Supplementary Note: Sequential single-residue changes in a nanobody directed at an ArsR family transcriptional regulator

Target, ArsR family transcriptional regulator: MNKEDVSGLAGLFSGSIAKILDFLLIHKGFDYSKTEIAENSGVGYKTLFDNWDKLKRYGLVKETRTIGRATLYTINQNSPIVKALKKSQHEIMFYDAEIVAQEQVEKGIVLEIKREEVQV
Starting nanobody, numbered sequentially along the chain shown: QVQLQESGGGLVQAGGSLRLSCAASGSTFSYYYRGWYRQAPGKQRELLASIFSDGQTYYADSVKDRFTISRDNAKNTVYLQINSLKPEDTAVYYCNSIVYTSGGRYKPYWGQGTQVTVSS

In silico complex, binder last:
């Protein structure tokens, strides 16, 4: 498991809530069933279910509509907490992108010096 | 699984313009961050412009009046319009994309770069 594979809220804060929030924040403007949220967040449905009350407690999610038997939810964009989380997610992703860019610079410099011996 | 290909570089006279393209191939994932970077010989790679999945953009102060990032989601392509080019803009230009994957992970991808050379 490499550092460059994890960013956003889940990069700084371990745990399933960070993964769920990362998905919902990135896909603001769309709604999903709980099953879809769990699948796309990479958490088990039981894990999503166990954490759902916390997301509701802080007003982070809202119900949008019902299609058949499925209730759909989205991130609550009007919440000041959600707005702060989105800004934090952006800054973490931006910071991690800068780290990755710097690592590529270091690799590029080394490869440039040793080009005749190694394929990139 | 995602491959990025930059294009649109070349030799241009000072005062000219180029439009750089970065096409993503083999991808069914939505990107969550796309950035344009450049690196001149002997210098550190620098961030020029970025765009997030929600359309929010950022620019380095040094280029904000001359460079414009844009995207075409149907073609999975991000663009950098670079105007009023100067000899100091001579560099290899790289694109970066950060893709959200299942499990709450972000995976960065880099292109191989496209050379921009500005002659006086």
């Amino acid at each position: 498991m490499n550092k460059e594979d994890v960013s956003g809220l889940a990069g700084l804060f371990s745990g399933s809530i960070a993964k769920i929030l990362d998905f919902l924040l990135i896909h603001k403007g769309f709604d999903y069933s709980k099953t879809e949220i769990a699948e796309n967040s990479g958490v088990g449905y039981k894990t999503l279910f166990d954490n759902w009350d916390k997301l509701k407690r802080y007003g982070l999610v809202k119900e949008t509509r019902t299609i058949g038997r499925a209730t759909l939810y989205t991130i609550n964009q009007n919440s000041p907490i959600v707005k702060a989380l989105k800004k934090s997610q952006h800054e973490i992703m931006f910071y991690d992108a800068e780290i990755v860019a710097q690592e590529q610079v270091e690799k590029g410099i080394v490869l440039e010096i040793k080009r005749e011996e190694v394929q990139v | 699984q995602v491959q990025l290909q930059e294009s649109g570089g070349g030799l241009v006279q000072a005062g000219g313009s180029l439009r750089l393209s970065c096409a993503a191939s083999g991808s069914t994932f939505s990107y969550y961050y796309r950035g344009w970077y450049r690196q001149a010989p002997g210098k550190q790679r620098e961030l020029l412009a970025s765009i997030f999945s929600d359309g929010q953009t950022y620019y380095a102060d040094s280029v904000k009046d001359r460079f414009t990032i844009s995207r075409d989601n149907a073609k999975n392509t991000v663009y950098l319009q670079i105007n009023s080019l100067k000899p100091e803009d001579t560099a290899v230009y790289y694109c970066n994309s950060i893709v959200y994957t299942s499990g709450g992970r972000y995976k960065p991808y880099w292109g191989q770069g496209t050379q921009v050379t500005v002659s006086s």

The structures and binding outcomes below were all computed by a model that judged the interface; none was measured.

1. The first candidate was the starting nanobody carrying Y100L, a change in CDR3, and it was predicted to underperform the current lead, which was still the starting design. The change replaced an aromatic side chain bearing a hydroxyl with a smaller, purely aliphatic one. Neither version had a reliable modelled pose, so no contacts were available to explain the result. Y100 was retained.

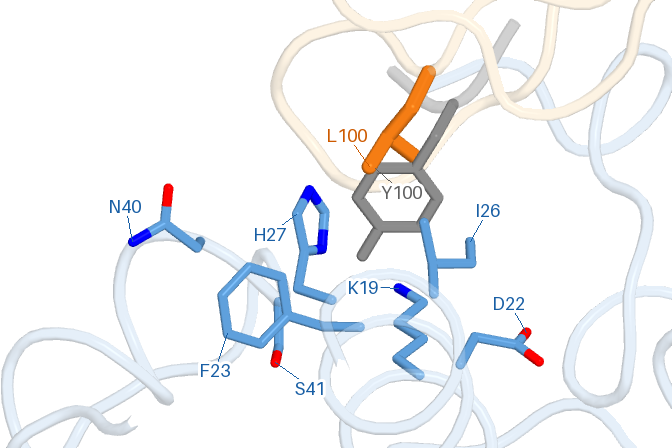
Close-up of Y100L, with the old side chain in gray, the new one in orange and target residues, including F23, I26 and H27, in blue. Each close-up shows one of several predicted models, with close polar atoms joined by dashes; the text goes by what most predictions agree on, which may be fewer bonds.

2. Scoring of G104Y against the target placed it below the current lead, again as a prediction. This CDR3 change put a large aromatic side chain where glycine has none. The modelled pose was unreliable both before and after, so the cause could not be read from contacts. G104 stayed in place.

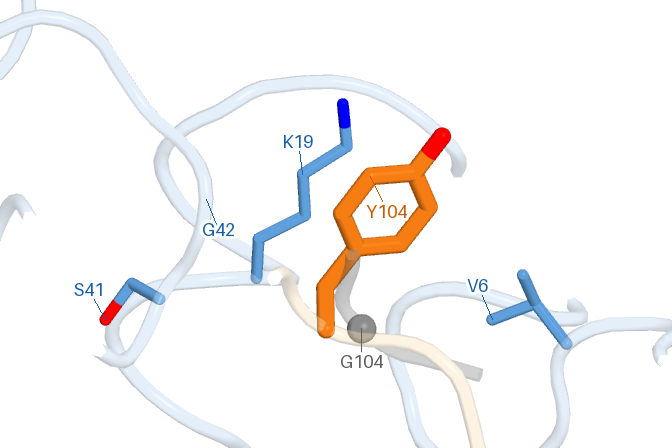
Close-up of G104Y, with target residues V6, K19, S41 and G42.

3. In the model's assessment, the S53Y mutant looked like a large improvement. S53 lay in CDR2 and, in the absence of a dependable pose, had no assignable contacts. Y53 was modelled against the target's L25, I26, Q89 and H90, with a hydrogen bond to Q89. A plausible reason is that tyrosine offered both an aromatic surface for the nonpolar residues and a polar group for Q89, whereas serine is too small to cover the same area. S53Y became the current lead.

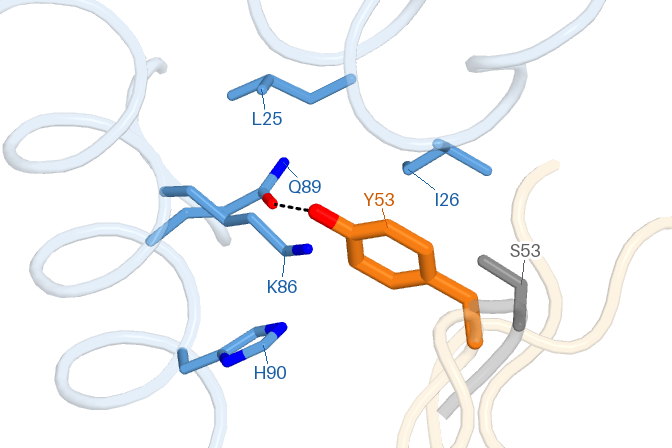
Close-up of S53Y, with target residues L25, I26, K86, Q89 and H90.

4. Carrying Y106L, the binder was probably weaker than the current lead, according to the prediction. In CDR3, Y106 had touched the target's V6, S7, G8, I26 and M93, formed a hydrogen bond to D22, and paired backbone to backbone with D5. L106 kept only S7 and M93. Leucine has no polar group with which to replace the bond to D22, which may account for part of the loss. The lead was unchanged.

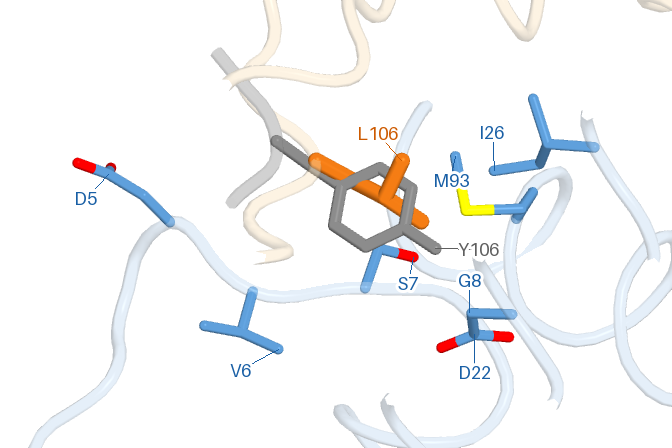
Close-up of Y106L, with target residues D5, V6, D22, I26 and M93 among those drawn.

5. The next candidate carried D54Q, a CDR2 change, and was predicted to fall far short of the current lead. D54 had formed a salt bridge with the target's K86. With Q54 the model no longer gave a reliable pose. Glutamine is polar but uncharged, so the likely cost was the loss of the negative charge facing a lysine. D54 was kept.

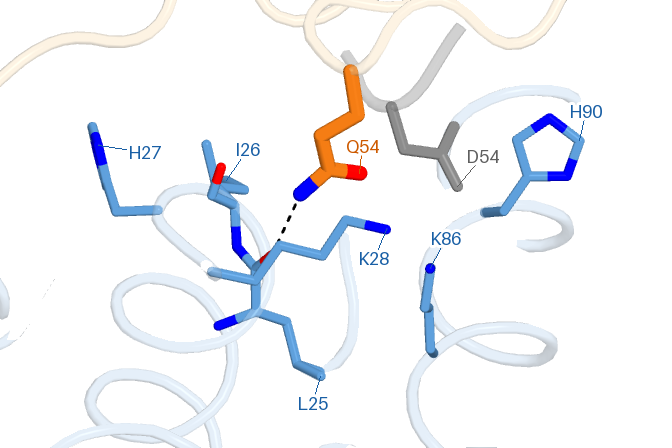
Close-up of D54Q, with target residues L25, I26, H27, K28, K86 and H90.

6. Scoring of Q56V placed it above the current lead, a predicted gain of plain size. Q56, in CDR2, had made a hydrogen bond to the target's H90; V56 instead rested against H90 through nonpolar contact. Nearby, the binder's D54 gained a hydrogen bond to H90. One inference is that H90 was better served by a nonpolar neighbor at position 56 while D54 supplied the polar contact. Q56V was carried forward, and the current lead now held S53Y and Q56V.

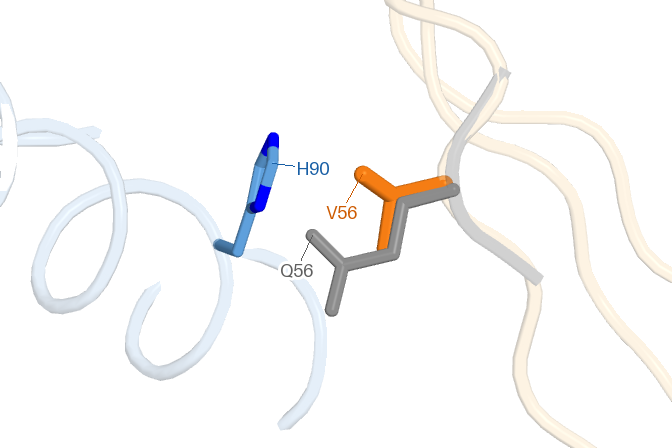
Close-up of Q56V beside target residue H90.

7. Y106L was tried again, this time on the new lead, and the mutant looked like a large step backward in the prediction. Y106 had contacted the target's M1, V6, S7, I26 and M93, with its hydrogen bond to D22 and its backbone pairing with D5. L106 retained only S7. Elsewhere, the binder's L47 lost E98 and G103 lost its backbone pairing with N40. As before, the missing aromatic ring and hydroxyl offer a reasonable explanation. The lead did not change.

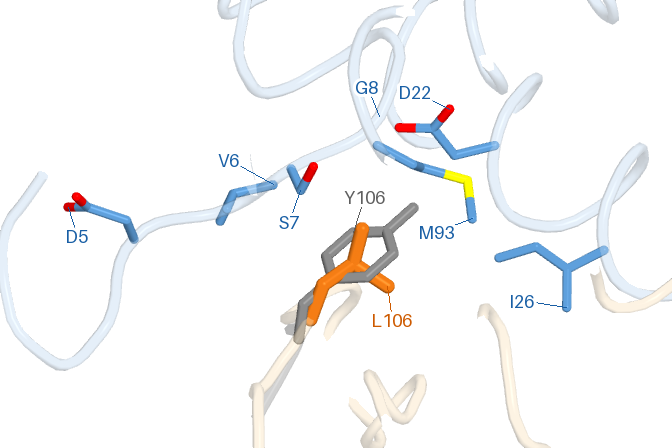
Close-up of Y106L on the later lead, with target residues D5, V6, S7, D22, I26 and M93 among those drawn.

8. Carrying F52Y, the binder was probably much weaker than the current lead, as modelled. F52, in CDR2, had sat against the target's H90, M93 and F94. Y52 stayed at H90 and gained a hydrogen bond to that residue's backbone, but lost M93 and F94. The added hydroxyl probably suited this largely nonpolar patch poorly. The binder's Y53 also lost its contact with Q89, so the damage may not have been confined to position 52. F52 was retained.

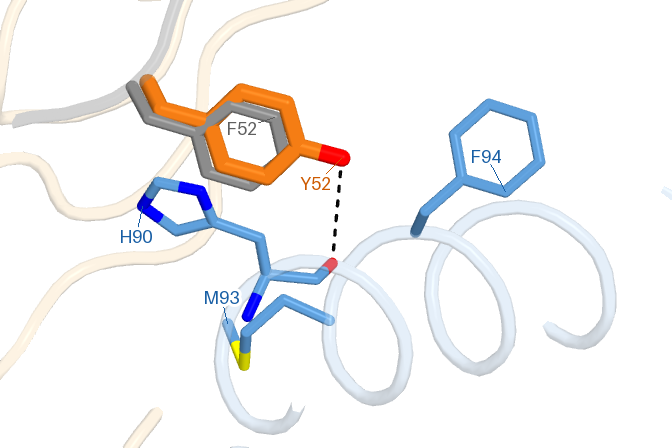
Close-up of F52Y, with target residues H90, M93 and F94.

9. The candidate carrying F52H, at the same CDR2 position, was predicted to underperform the current lead by a wide margin. H52 kept contact with the target's H90 but, like Y52, gave up M93 and F94. Histidine is smaller and more polar than phenylalanine, which fits the idea that this patch called for a nonpolar ring. D54 also lost its hydrogen bond to H90. The lead stood.

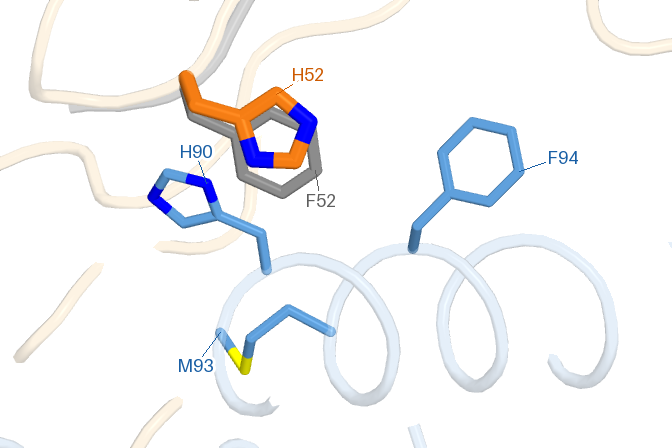
Close-up of F52H, with target residues H90, M93 and F94.

10. Scoring of P108A placed it about level with the current lead in predicted binding. P108, in CDR3, had touched the target's M1, and A108 did the same. Both side chains are small and nonpolar, which may be why the exchange mattered little. The binder's R105 picked up contacts with E4 and V6, without a visible net benefit. The change was not carried forward.

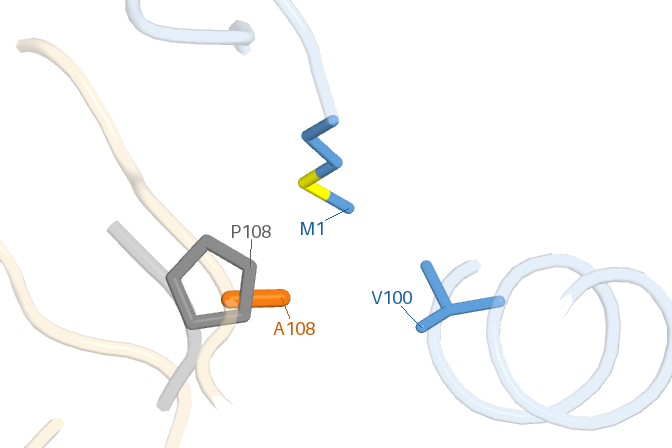
Close-up of P108A, with target residues M1 and V100.

11. In the prediction, the D54H mutant looked like a large step backward. D54 had formed a salt bridge with the target's K86 and a hydrogen bond to H90; the variant had no reliable pose. Histidine cannot supply the negative charge that K86 had been paired with, the same deficiency inferred for glutamine. D54 was kept.

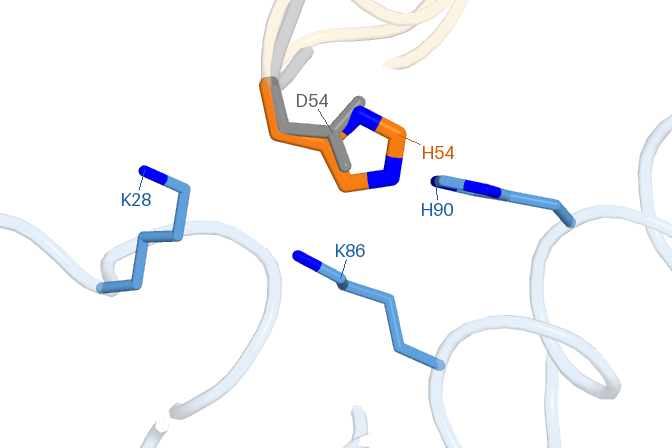
Close-up of D54H, the variant laid onto the earlier design's pose, with target residues K28, K86 and H90.

12. Carrying S50T, the binder was probably no different from the current lead, by the model's estimate. S50, in CDR2, made only slight contact with the target's F94, and so did T50. The two side chains share a hydroxyl and differ by one methyl group, so a small effect is unsurprising. Several contacts shifted elsewhere, including the loss of F52 against F94, with no clear net consequence. S50 was retained.

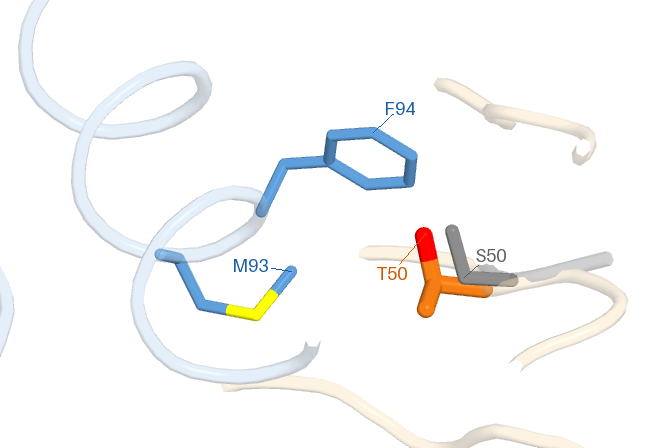
Close-up of S50T, with target residues M93 and F94.

13. The next candidate carried Y106P, and it was predicted to underperform the current lead. The CDR3 tyrosine's contacts with the target's M1, V6, S7, I26 and M93, its bond to D22 and its backbone pairing with D5 all disappeared. P106 lay instead against D96 and V100, in a shifted pose. Proline has neither the ring nor the hydroxyl of tyrosine, a likely contributor, although the shift makes the loss hard to assign to one contact. Y106 stayed.

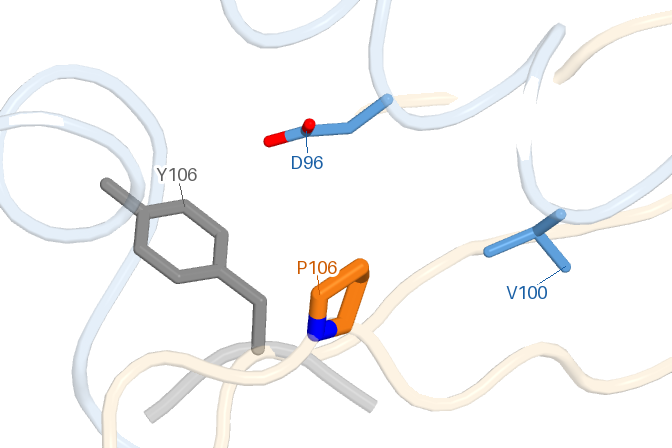
Close-up of Y106P, the old binder laid onto the new pose, with target residues D96 and V100.

14. Scoring of P108Q placed it below the current lead in predicted binding. The CDR3 proline's contact with the target's M1 was replaced by one between Q108 and V100. The binder's Y106 also lost V6 and its hydrogen bond to D22. A polar side chain probably fitted less well beside these nonpolar residues than proline or alanine did. P108 was kept.

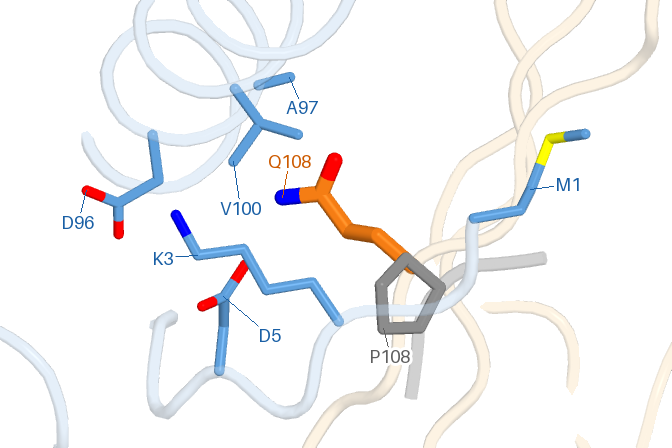
Close-up of P108Q, with target residues M1, D5, D96, A97 and V100 among those drawn.

15. By prediction, the V56W mutant looked like neither a gain nor a loss. In CDR2, V56 and W56 both rested against the target's H90, while P108 lost its contact with M1. The much larger aromatic side chain reached no additional target residue, which may explain why its size brought no advantage. V56 was retained.

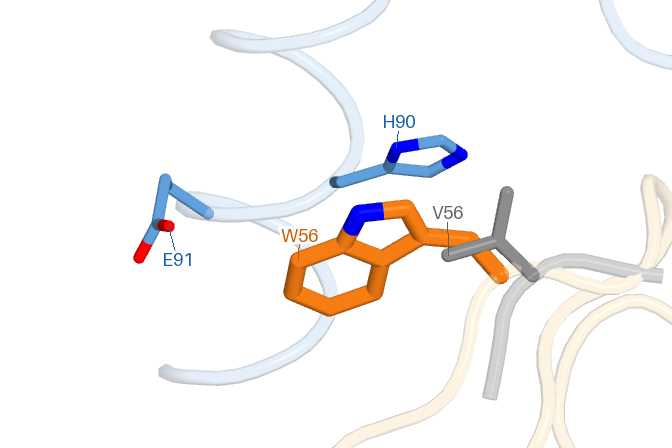
Close-up of V56W, with target residues H90 and E91.

16. Carrying Y100N, the binder was probably much weaker than the current lead, as computed. Y100, in CDR3, had contacted the target's F23, I26 and H27; N100 held no steady contact. The hydrogen bonds from S30 to H27 and from Y106 to D22 were lost as well. Asparagine is small and polar, and so a poor substitute for an aromatic ring against F23 and I26. Y100 stayed.

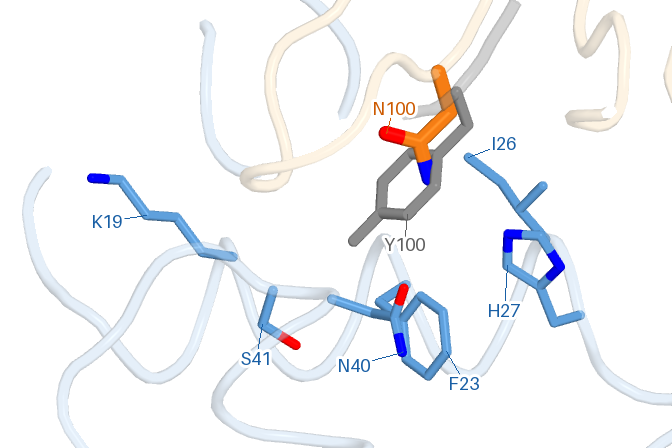
Close-up of Y100N, with target residues K19, F23, I26, H27, N40 and S41.

17. The candidate carrying D54L was predicted to fall far below the current lead. The CDR2 aspartate's salt bridge with the target's K86 and hydrogen bond to H90 were set against a leucine variant with no reliable pose. Leucine can make neither interaction, consistent with a need for negative charge here. D54 was retained.

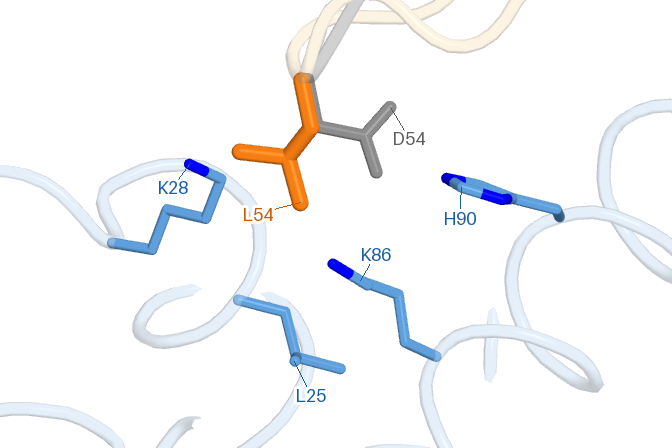
Close-up of D54L, the variant laid onto the earlier design's pose, with target residues L25, K28, K86 and H90.

18. Scoring of Y32F placed it above the current lead, a plain predicted improvement. Y32, in CDR1, had touched the target's I26, Q89 and M93 and made a hydrogen bond to the backbone of Q89. F32 kept all three contacts without that bond, and L47 lost E98. No gained contact explains the result; possibly the hydroxyl was poorly accommodated in a mostly nonpolar setting. Y32F was carried forward.

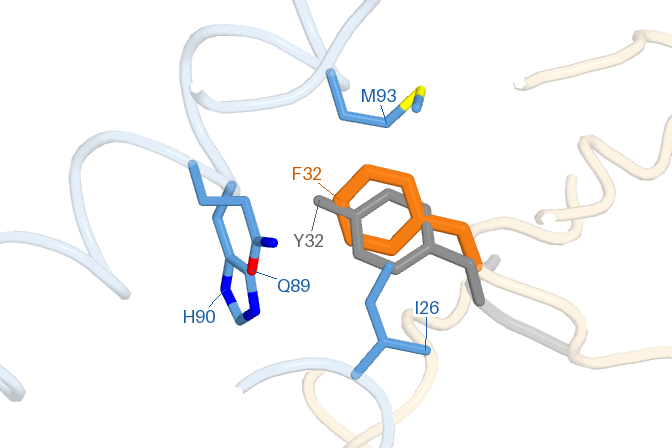
Close-up of Y32F, with target residues I26, Q89, H90 and M93.

The best design overall combined S53Y, Q56V and Y32F. It was predicted to bind far better than the starting nanobody, through an interface modelled with moderate confidence.

Final nanobody: QVQLQESGGGLVQAGGSLRLSCAASGSTFSYFYRGWYRQAPGKQRELLASIFYDGVTYYADSVKDRFTISRDNAKNTVYLQINSLKPEDTAVYYCNSIVYTSGGRYKPYWGQGTQVTVSS

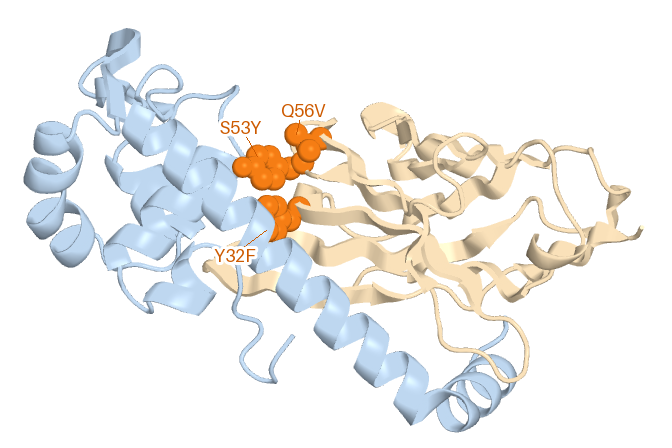
The whole final complex, with the target in pale blue, the binder in pale orange and the side chains that differ from the start as orange spheres.

What this target wants from a binder

The predictions favored a largely aromatic surface with a few well-placed polar contacts. In CDR2, position 53 favored tyrosine over serine, facing L25, I26, Q89 and H90. Position 52 favored phenylalanine against H90, M93 and F94; tyrosine and histidine there were both much worse. Position 54 favored aspartate, paired with K86 and H90, and every uncharged or histidine replacement tried was costly. Glutamate was not tested. Position 56 favored valine over glutamine beside H90, with tryptophan no better.

In CDR1, position 32 favored phenylalanine over tyrosine, so an extra hydrogen bond was not always an advantage. In CDR3, Y106 joined nonpolar contacts to a bond with D22, and neither leucine nor proline replaced it. Y100 was best left as tyrosine against F23, I26 and H27, although the leucine result came without a reliable pose. Position 108 tolerated proline or alanine but not glutamine, and position 50 accepted serine or threonine alike. Tyrosine at position 104 was unfavorable for reasons the model did not reveal.

The predictions therefore advise against removing the negative charge opposite K86, placing polar groups against M93 and F94, or trimming the CDR3 tyrosines.